Client: My target is IMP dehydrogenase from Acetobacteraceae: MSSHVFHILAQKGSAVITVQANDPIVRVATTLAQHNIGGAPVLGPDGQLIGLVSEREIVRALSEHSTNISTLTAKDIMAKNISTATPDDSIYDIACRMTYSRNRHVPVLENGKLVGLVSIGDIVKLRAENAEQEARELQDYVTGSDHAAVQPPNETPSMQCEVKQS

My starting design is a 73-residue minibinder: SDADEIEIKGDDFSLTVFRNPDTGRVYLFKREGDIEYNFLFLKDKNPELYKKAKEILSKYPEALEIFEKFLSQ

A model of the two together, with the target as the first chain:
Amino acid sequence: MSSHVFHILAQKGSAVITVQANDPIVRVATTLAQHNIGGAPVLGPDGQLIGLVSEREIVRALSEHSTNISTLTAKDIMAKNISTATPDDSIYDIACRMTYSRNRHVPVLENGKLVGLVSIGDIVKLRAENAEQEARELQDYVTGSDHAAVQPPNETPSMQCEVKQS
Amino acid sequence: SDADEIEIKGDDFSLTVFRNPDTGRVYLFKREGDIEYNFLFLKDKNPELYKKAKEILSKYPEALEIFEKFLSQ
């Protein structure tokens, strides 16, 4: 049963479209639109991950004041202090972090390298695929009760978030 | 031990084959301008991703050889 971040990364491949810290917001918006993506990691001068910019950050920047939007860059509007994941993290833990942080994307690092970006949509898709497989196995078990080799589908832990103290 | 890695750089692109020796995970990183394509390969290999990797690496036989070596480990 697929339950870790590396399952997401290995299934789809990861086109991680990044932006530079000093990219103007128009360029950031153009990049997101051209690639049909909701967010992108922001890289600093040395190529290090410094933040995350999404459609939410752009909308917020417009709503807070549009007078000087043309002077703002990815660094000015990006989400900072973002949590990151590793390929070995469970999708349950990542989903919980996304729920509490209200971030829809989580960068994935391995040995300091940015190796992917996981979205809430990726998690939902994987969970839906797991549920389909479980339902198919249960259906085969029920319809194939004449076949001794079929085992009941495994029940994976439900996606539940524990209440966290602040 | 040192990371197992080969990198090919051009003016506005780079291609990196990387193996994490602790986990055995193999990555292909392809950067073109501001876009980085990251492909993770596990031992049971996704056939579509493997085919794509071979297409990307076909111009660089040394990198392709190292990529296949990493996957066999």

Where do they meet?

Consultant: The binder's fourth strand pairs with the target strand around S14 and V16. The rest of its sheet covers target E110, K113 and V115, while nearby leucines meet the target helix carrying F6, L9 and A10. All structures and binding effects here are computed, not measured. Each round modifies the best design so far, the reference.

Client: Round one makes I35E in strand 4 and L49M in helix 1. I35 touches target I17 and H35, and L49 touches target K12. True or false: binding suffers.

Consultant: True, predicted binding is far weaker, and no reliable pose emerges. A charge beside the nonpolar target I17 may be costly, though L49M could contribute.

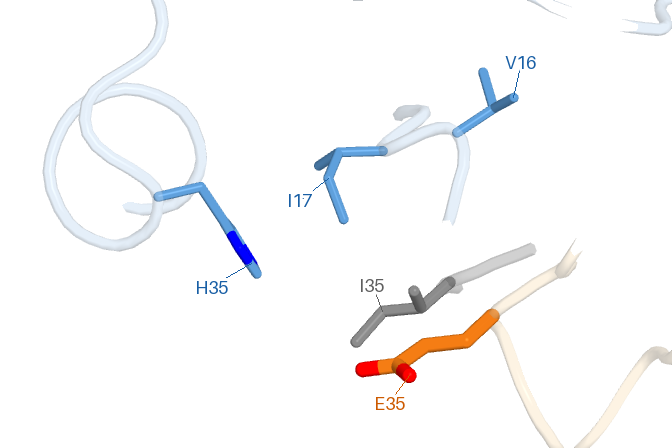
I35E near target V16, I17 and H35, with the old side chain gray, the new one orange and target residues blue. Here and below, any dashes link polar atoms that lie close in one sampled model; the discussion ignores those that don't recur across predictions.

Client: Loop residue D34 shares a backbone hydrogen bond with target T18, and L40 in strand 4 rests on target F6, L9 and A10. Could D34P with L40F boost binding?

Consultant: No, predicted binding drops sharply, and the pose is uncertain. Proline restricts the backbone and lacks an amide hydrogen, while phenylalanine may crowd the target helix. Either could be responsible.

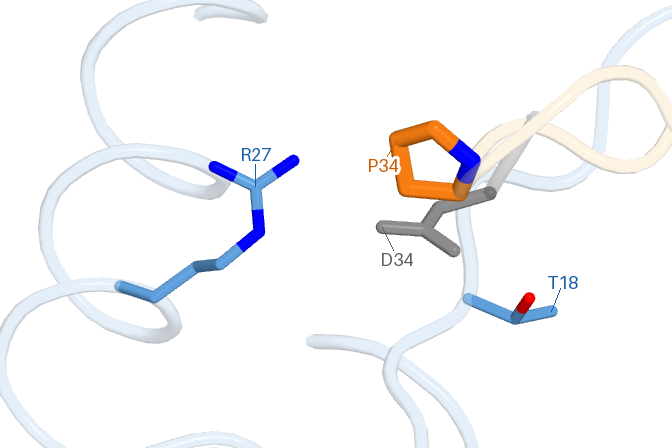
D34P near target T18 and R27.

Client: Y27 in strand 3 hydrogen-bonds to target E110 and touches V115. Is the effect of Y27F, with D34L in the loop, positive, negative or null?

Consultant: Negative, by prediction. F27 retains the packing and L34 the backbone bond, but the bond to target E110 goes. The missing hydroxyl is a plausible cause, though it isn't tested alone.

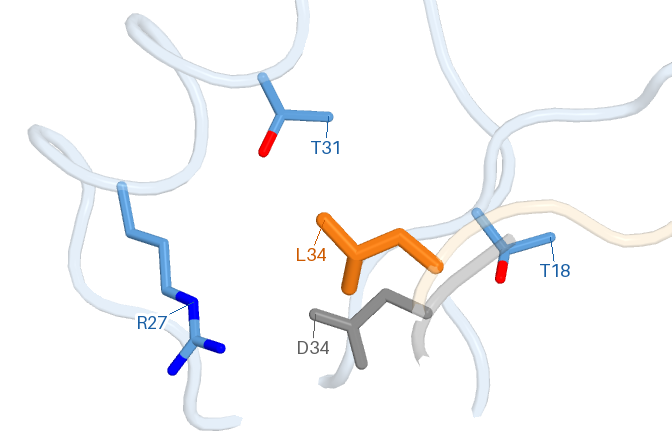
D34L near target T18, R27 and T31.

Client: E5 in strand 1 forms a salt bridge with target K113. Could E5R, plus L49F beside target K12, weaken the interaction?

Consultant: Yes, it is predicted to. F49 spreads over target A10, K12 and G13, but R5 finds no lasting partner. Target K113 pairs with binder E36 instead and leaves binder F18, so the charge reversal may unsettle that patch.

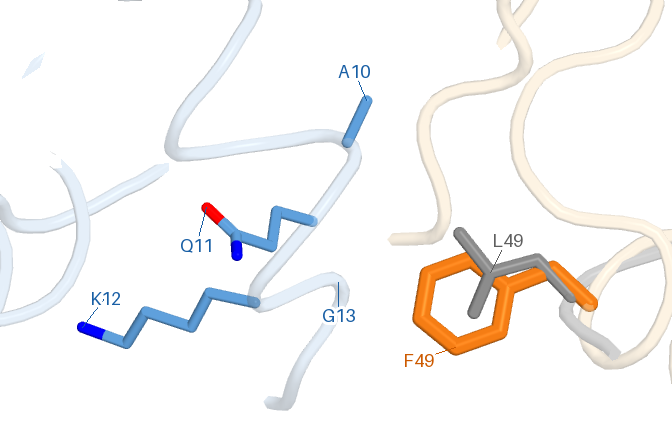
L49F near target A10, Q11, K12 and G13.

Client: R25 in strand 3 forms salt bridges with target D88 and E110 and touches P87. E36 in strand 4 pairs its backbone with target V16. True or false: R25P with E36D binds less well.

Consultant: True, far less well in the prediction, with no dependable pose. Proline removes the charge and probably distorts the strand, and aspartate is also a poor strand former.

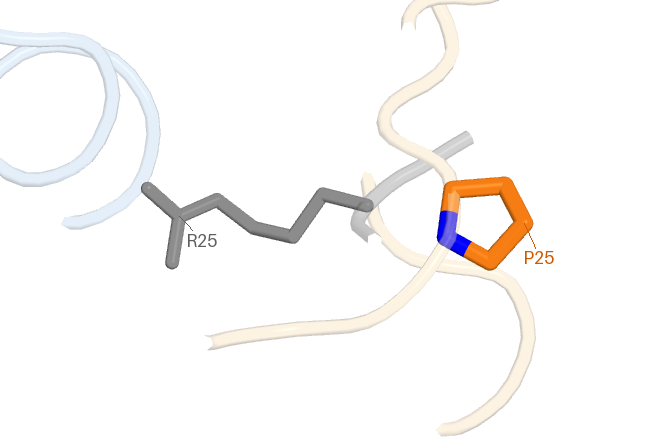
R25P, with the old binder laid onto the new pose.

Client: Could R25I and E36M, at those same positions, boost binding?

Consultant: No, modelled binding falls steeply, and the pose is again unresolved. Both residues fit strands well, so losing the arginine's salt bridges is a likelier explanation than backbone strain.

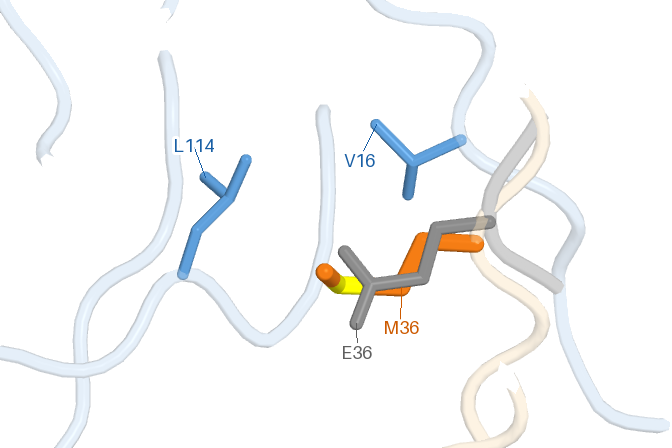
E36M near target V16 and L114.

Client: And R25N with E36W: positive, negative or null?

Consultant: Strongly negative for predicted affinity, with no trustworthy contacts to inspect. Asparagine is polar but lacks arginine's reach and charge. That may be the problem, although the bulky tryptophan could share the blame.

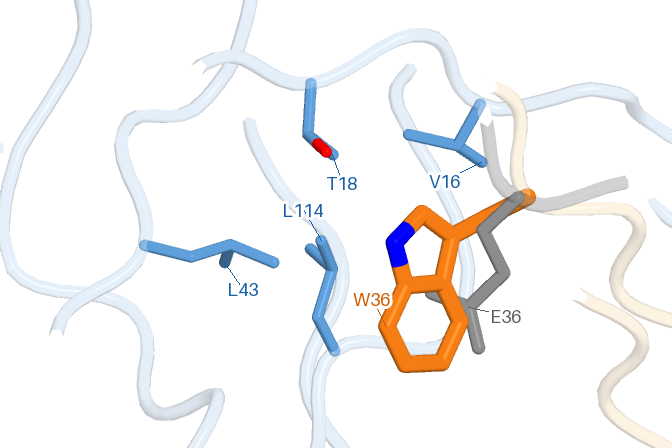
E36W near target V16, T18, L43 and L114.

Client: Loop residue T23 hydrogen-bonds to target E110. Could T23A, with L40I against the target helix, weaken the interaction?

Consultant: Yes, it is expected to weaken it. A23 only grazes target E110, and I40 keeps target L9 and A10 but loses F6. Binder L49 also leaves target K12. Any of these losses could matter.

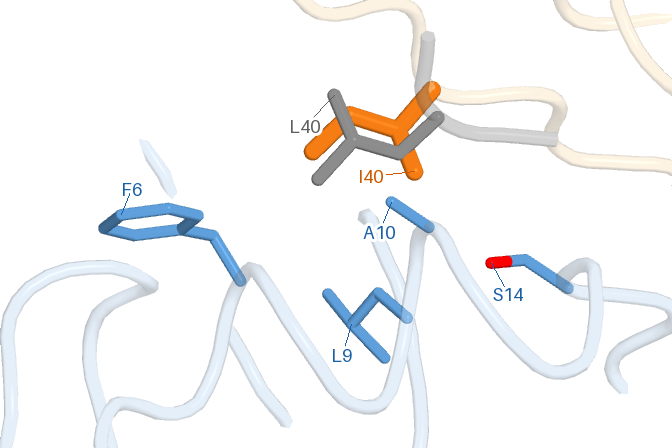
L40I near target F6, L9, A10 and S14.

Client: R31 in strand 3 hydrogen-bonds to target T18, and N38 in strand 4 to the backbones of target S14 and V115. True or false: R31H with N38R falls short of the reference.

Consultant: True, it is expected to bind less well. R38 stays paired with target S14, reaches V16 and trades the V115 bond for one to L114. H31 has no stable contact, and binder L49 leaves target K12. The losses apparently outweigh the gains.

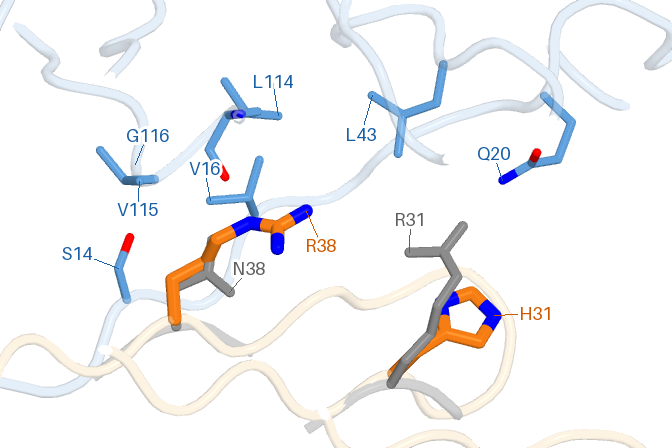
N38R and R31H, with target S14, V16, Q20, L114 and V115.

Client: F18 in strand 2 lies against target K113. Could F18D, with L49K beside target K12, strengthen binding?

Consultant: No, computed affinity falls. K49 bonds to the backbone of target A10, but D18 holds no lasting contact. A ring against the target lysine's carbon chain may be worth more here than an opposite charge nearby.

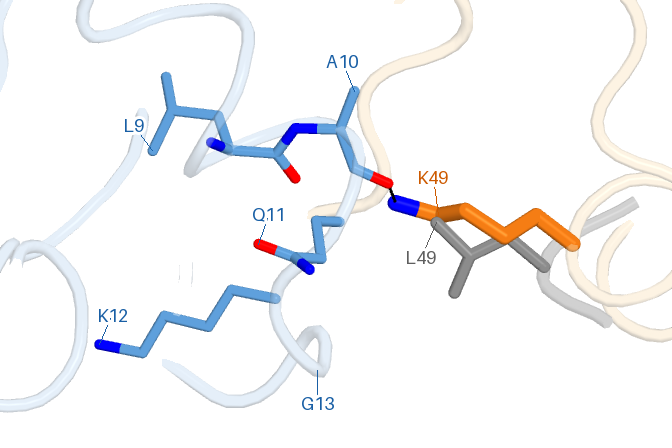
L49K near target L9, A10, Q11, K12 and G13.

Client: D34G and N46H are both in loops. D34 has its backbone bond to target T18, while N46 just brushes target A10. Which way does affinity move, if at all?

Consultant: Down, as modelled. H46 remains marginal, and G34 loses the backbone bond. Glycine's flexibility may loosen the entry to strand 4.

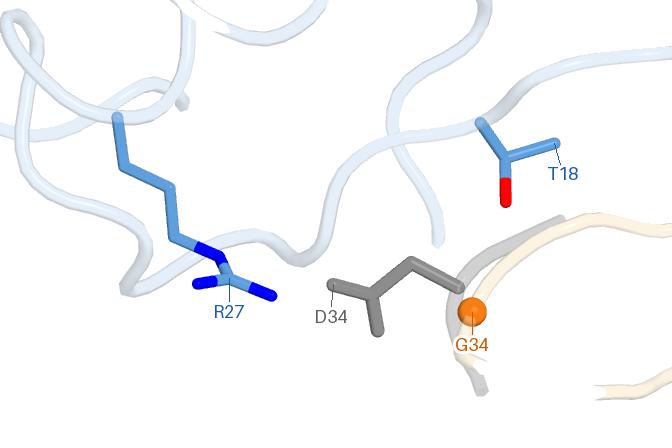
D34G near target T18 and R27.

Client: Could R25F, at the salt bridges to target D88 and E110, and L40I, at the target helix, weaken binding?

Consultant: Yes, by a lot in the prediction, and no convincing pose remains. L40I keeps a pose when paired with T23A, so suspicion falls mainly on losing the arginine.

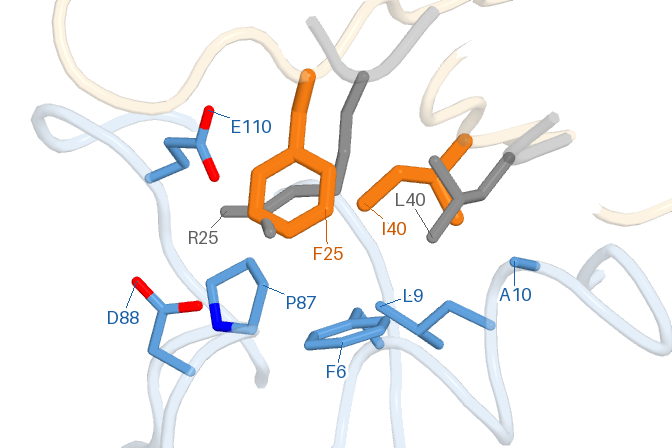
L40I and R25F, with target F6, L9, A10, P87, D88 and E110.

Client: Loop residue L42 touches target F6 and A10, and L49 touches target K12. True or false: L42I with L49H lowers affinity.

Consultant: True, according to the prediction. I42 keeps both contacts, whereas H49 only skims target A10, Q11 and K12. Poorer packing at binder position 49 seems the likelier cause.

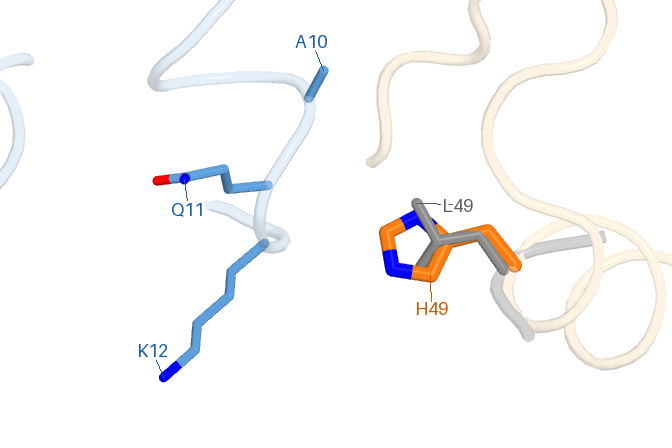
L49H near target A10, Q11 and K12, with the old binder laid onto the new pose.

Client: Loop residue A3 has no regular partner, and F29 in strand 3 covers target K113 and V115. Could A3Y with F29I boost binding?

Consultant: Yes, it is predicted to, and both changes enter the reference. Y3 hydrogen-bonds to target E110 and lies against E110 and N111, while I29 keeps only target K113. Binder F18 gains target E110, binder T23 loses its bond there, and binder R25 shifts from target P87 to F6. The tyrosine's added contacts may explain the gain, but the two changes aren't separated.

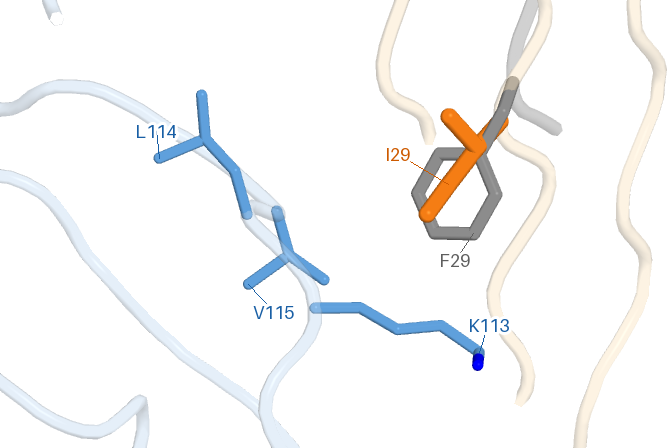
F29I near target K113, L114 and V115.

Client: In strand 4, E36 pairs with target V16, and L40 touches target F6, L9 and A10. Is E36Q with L40A positive, negative or null?

Consultant: Positive for computed affinity, so both join A3Y and F29I in the reference. Q36 keeps the pairing and adds a bond to the backbone of target L114. A40 still touches target F6 and L9, and binder N38 gains another bond to target S14, though binder L42 loses target A10. Glutamine's side chain can donate a hydrogen bond where glutamate's cannot, and alanine may let the strand settle closer. Either could help.

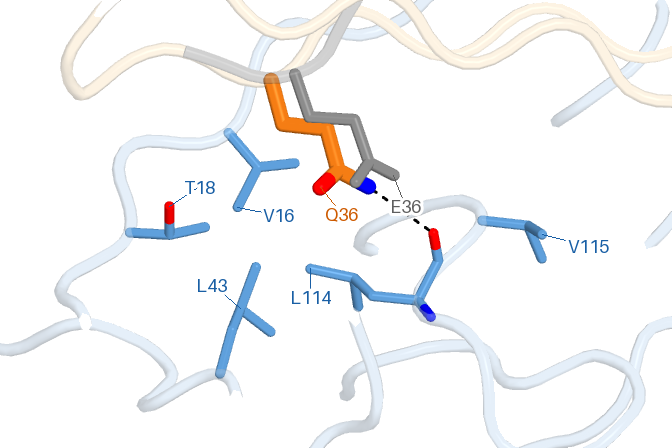
E36Q near target V16, T18, L43, L114 and V115.

Client: F18 now rests on target E110, K113 and V115, while Y27 hydrogen-bonds to target E110 and touches V115. Could F18V with Y27D weaken the interaction?

Consultant: Yes, the predicted loss is large, and the binder can no longer be placed reliably. Removing both rings probably uncovers that patch, and D27 would put a negative charge beside target E110.

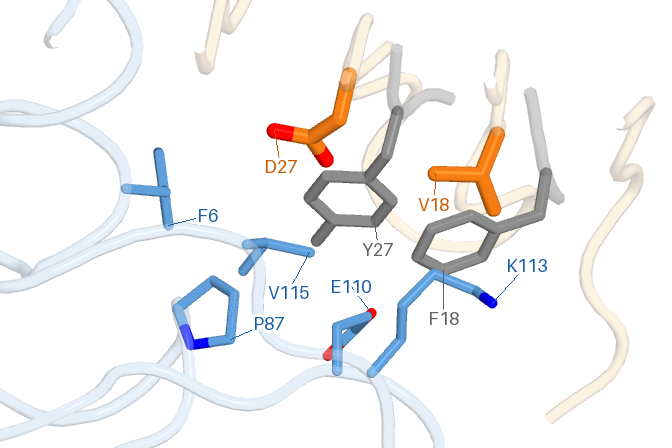
Y27D and F18V, with target F6, P87, E110, K113 and V115.

Client: Q36Y and N38I replace the strand 4 amides that bond to target L114 and S14. True or false: the binder no longer matches the reference.

Consultant: True, it is predicted to bind less well. Backbone pairing survives and Y36 meets target T18 and L43, but both side-chain bonds vanish. Binder R25 gains a salt bridge to target E110 as binder Y3 loses its hold there, and binder D34 sits near the like-charged target D23. The new contacts seem a poor trade for the lost bonds.

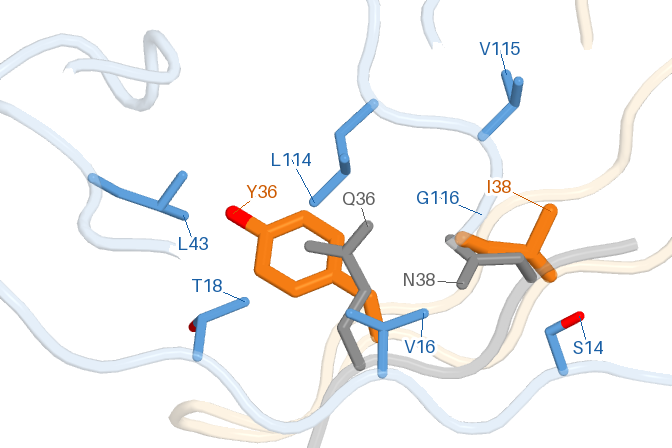
N38I and Q36Y, with target S14, V16, T18, L43, L114 and V115.

Client: Y27 bonds to target E110, N38 bonds to target S14, and both touch target V115. Could Y27D with N38I boost binding?

Consultant: No, modelled binding is much weaker, with no credible pose. N38I retains a pose alongside Q36Y, whereas both designs carrying Y27D lose theirs, which suggests the aspartate does most of the damage.

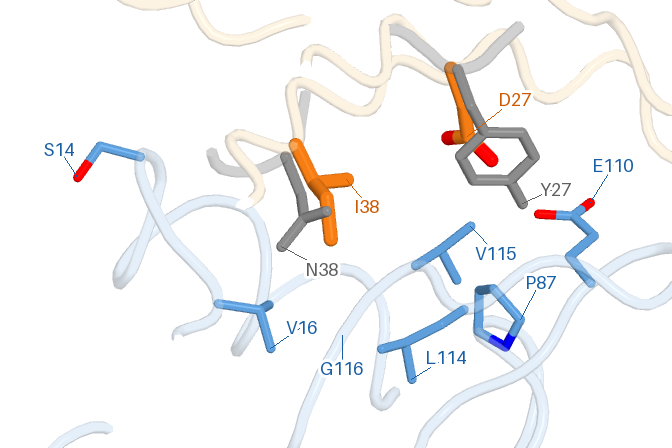
N38I and Y27D, with target S14, V16, P87, E110 and V115.

Client: Which design comes out best overall?

Consultant: The one carrying A3Y, F29I, E36Q and L40A. It is predicted to bind far better than the starting design, and its interface is modelled with confidence. Its sequence is: SDYDEIEIKGDDFSLTVFRNPDTGRVYLIKREGDIQYNFAFLKDKNPELYKKAKEILSKYPEALEIFEKFLSQ

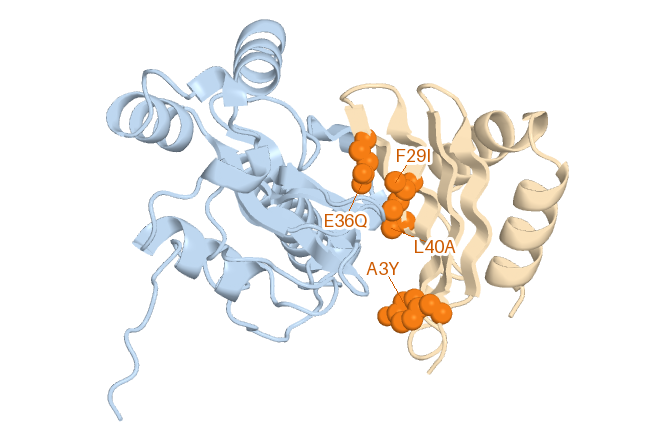
The final complex, with the target pale blue, the binder pale orange and the side chains that differ from the start as orange spheres.

Client: So what does this target want from a binder?

Consultant: The changes come in pairs, so each position's role is an inference. The predictions favor a strand whose backbone pairs with target T18, V16 and S14 through binder positions 34, 36 and 38. Amides suit 36 and 38, where they add hydrogen bonds, and a nonpolar side chain suits 35, against target I17 and H35.

They also favor surrounding target E110 with hydrogen-bond donors and rings, supplied by binder Y3, F18, N20 and Y27. Complementary charges flank that patch, with binder R25 facing target D88 and binder E5 facing target K113. Against the target helix, a small alanine at binder position 40 appears to be enough, with leucines at 42 and 49 covering target F6 and K12.

The clearest things to avoid are replacing binder R25 and putting aspartate at 27, since every such design loses a reliable pose. The predictions also lean against proline or glycine at 34, a negative charge at 18 or 35, and trading the amides at 36 and 38 for bulkier, less polar side chains.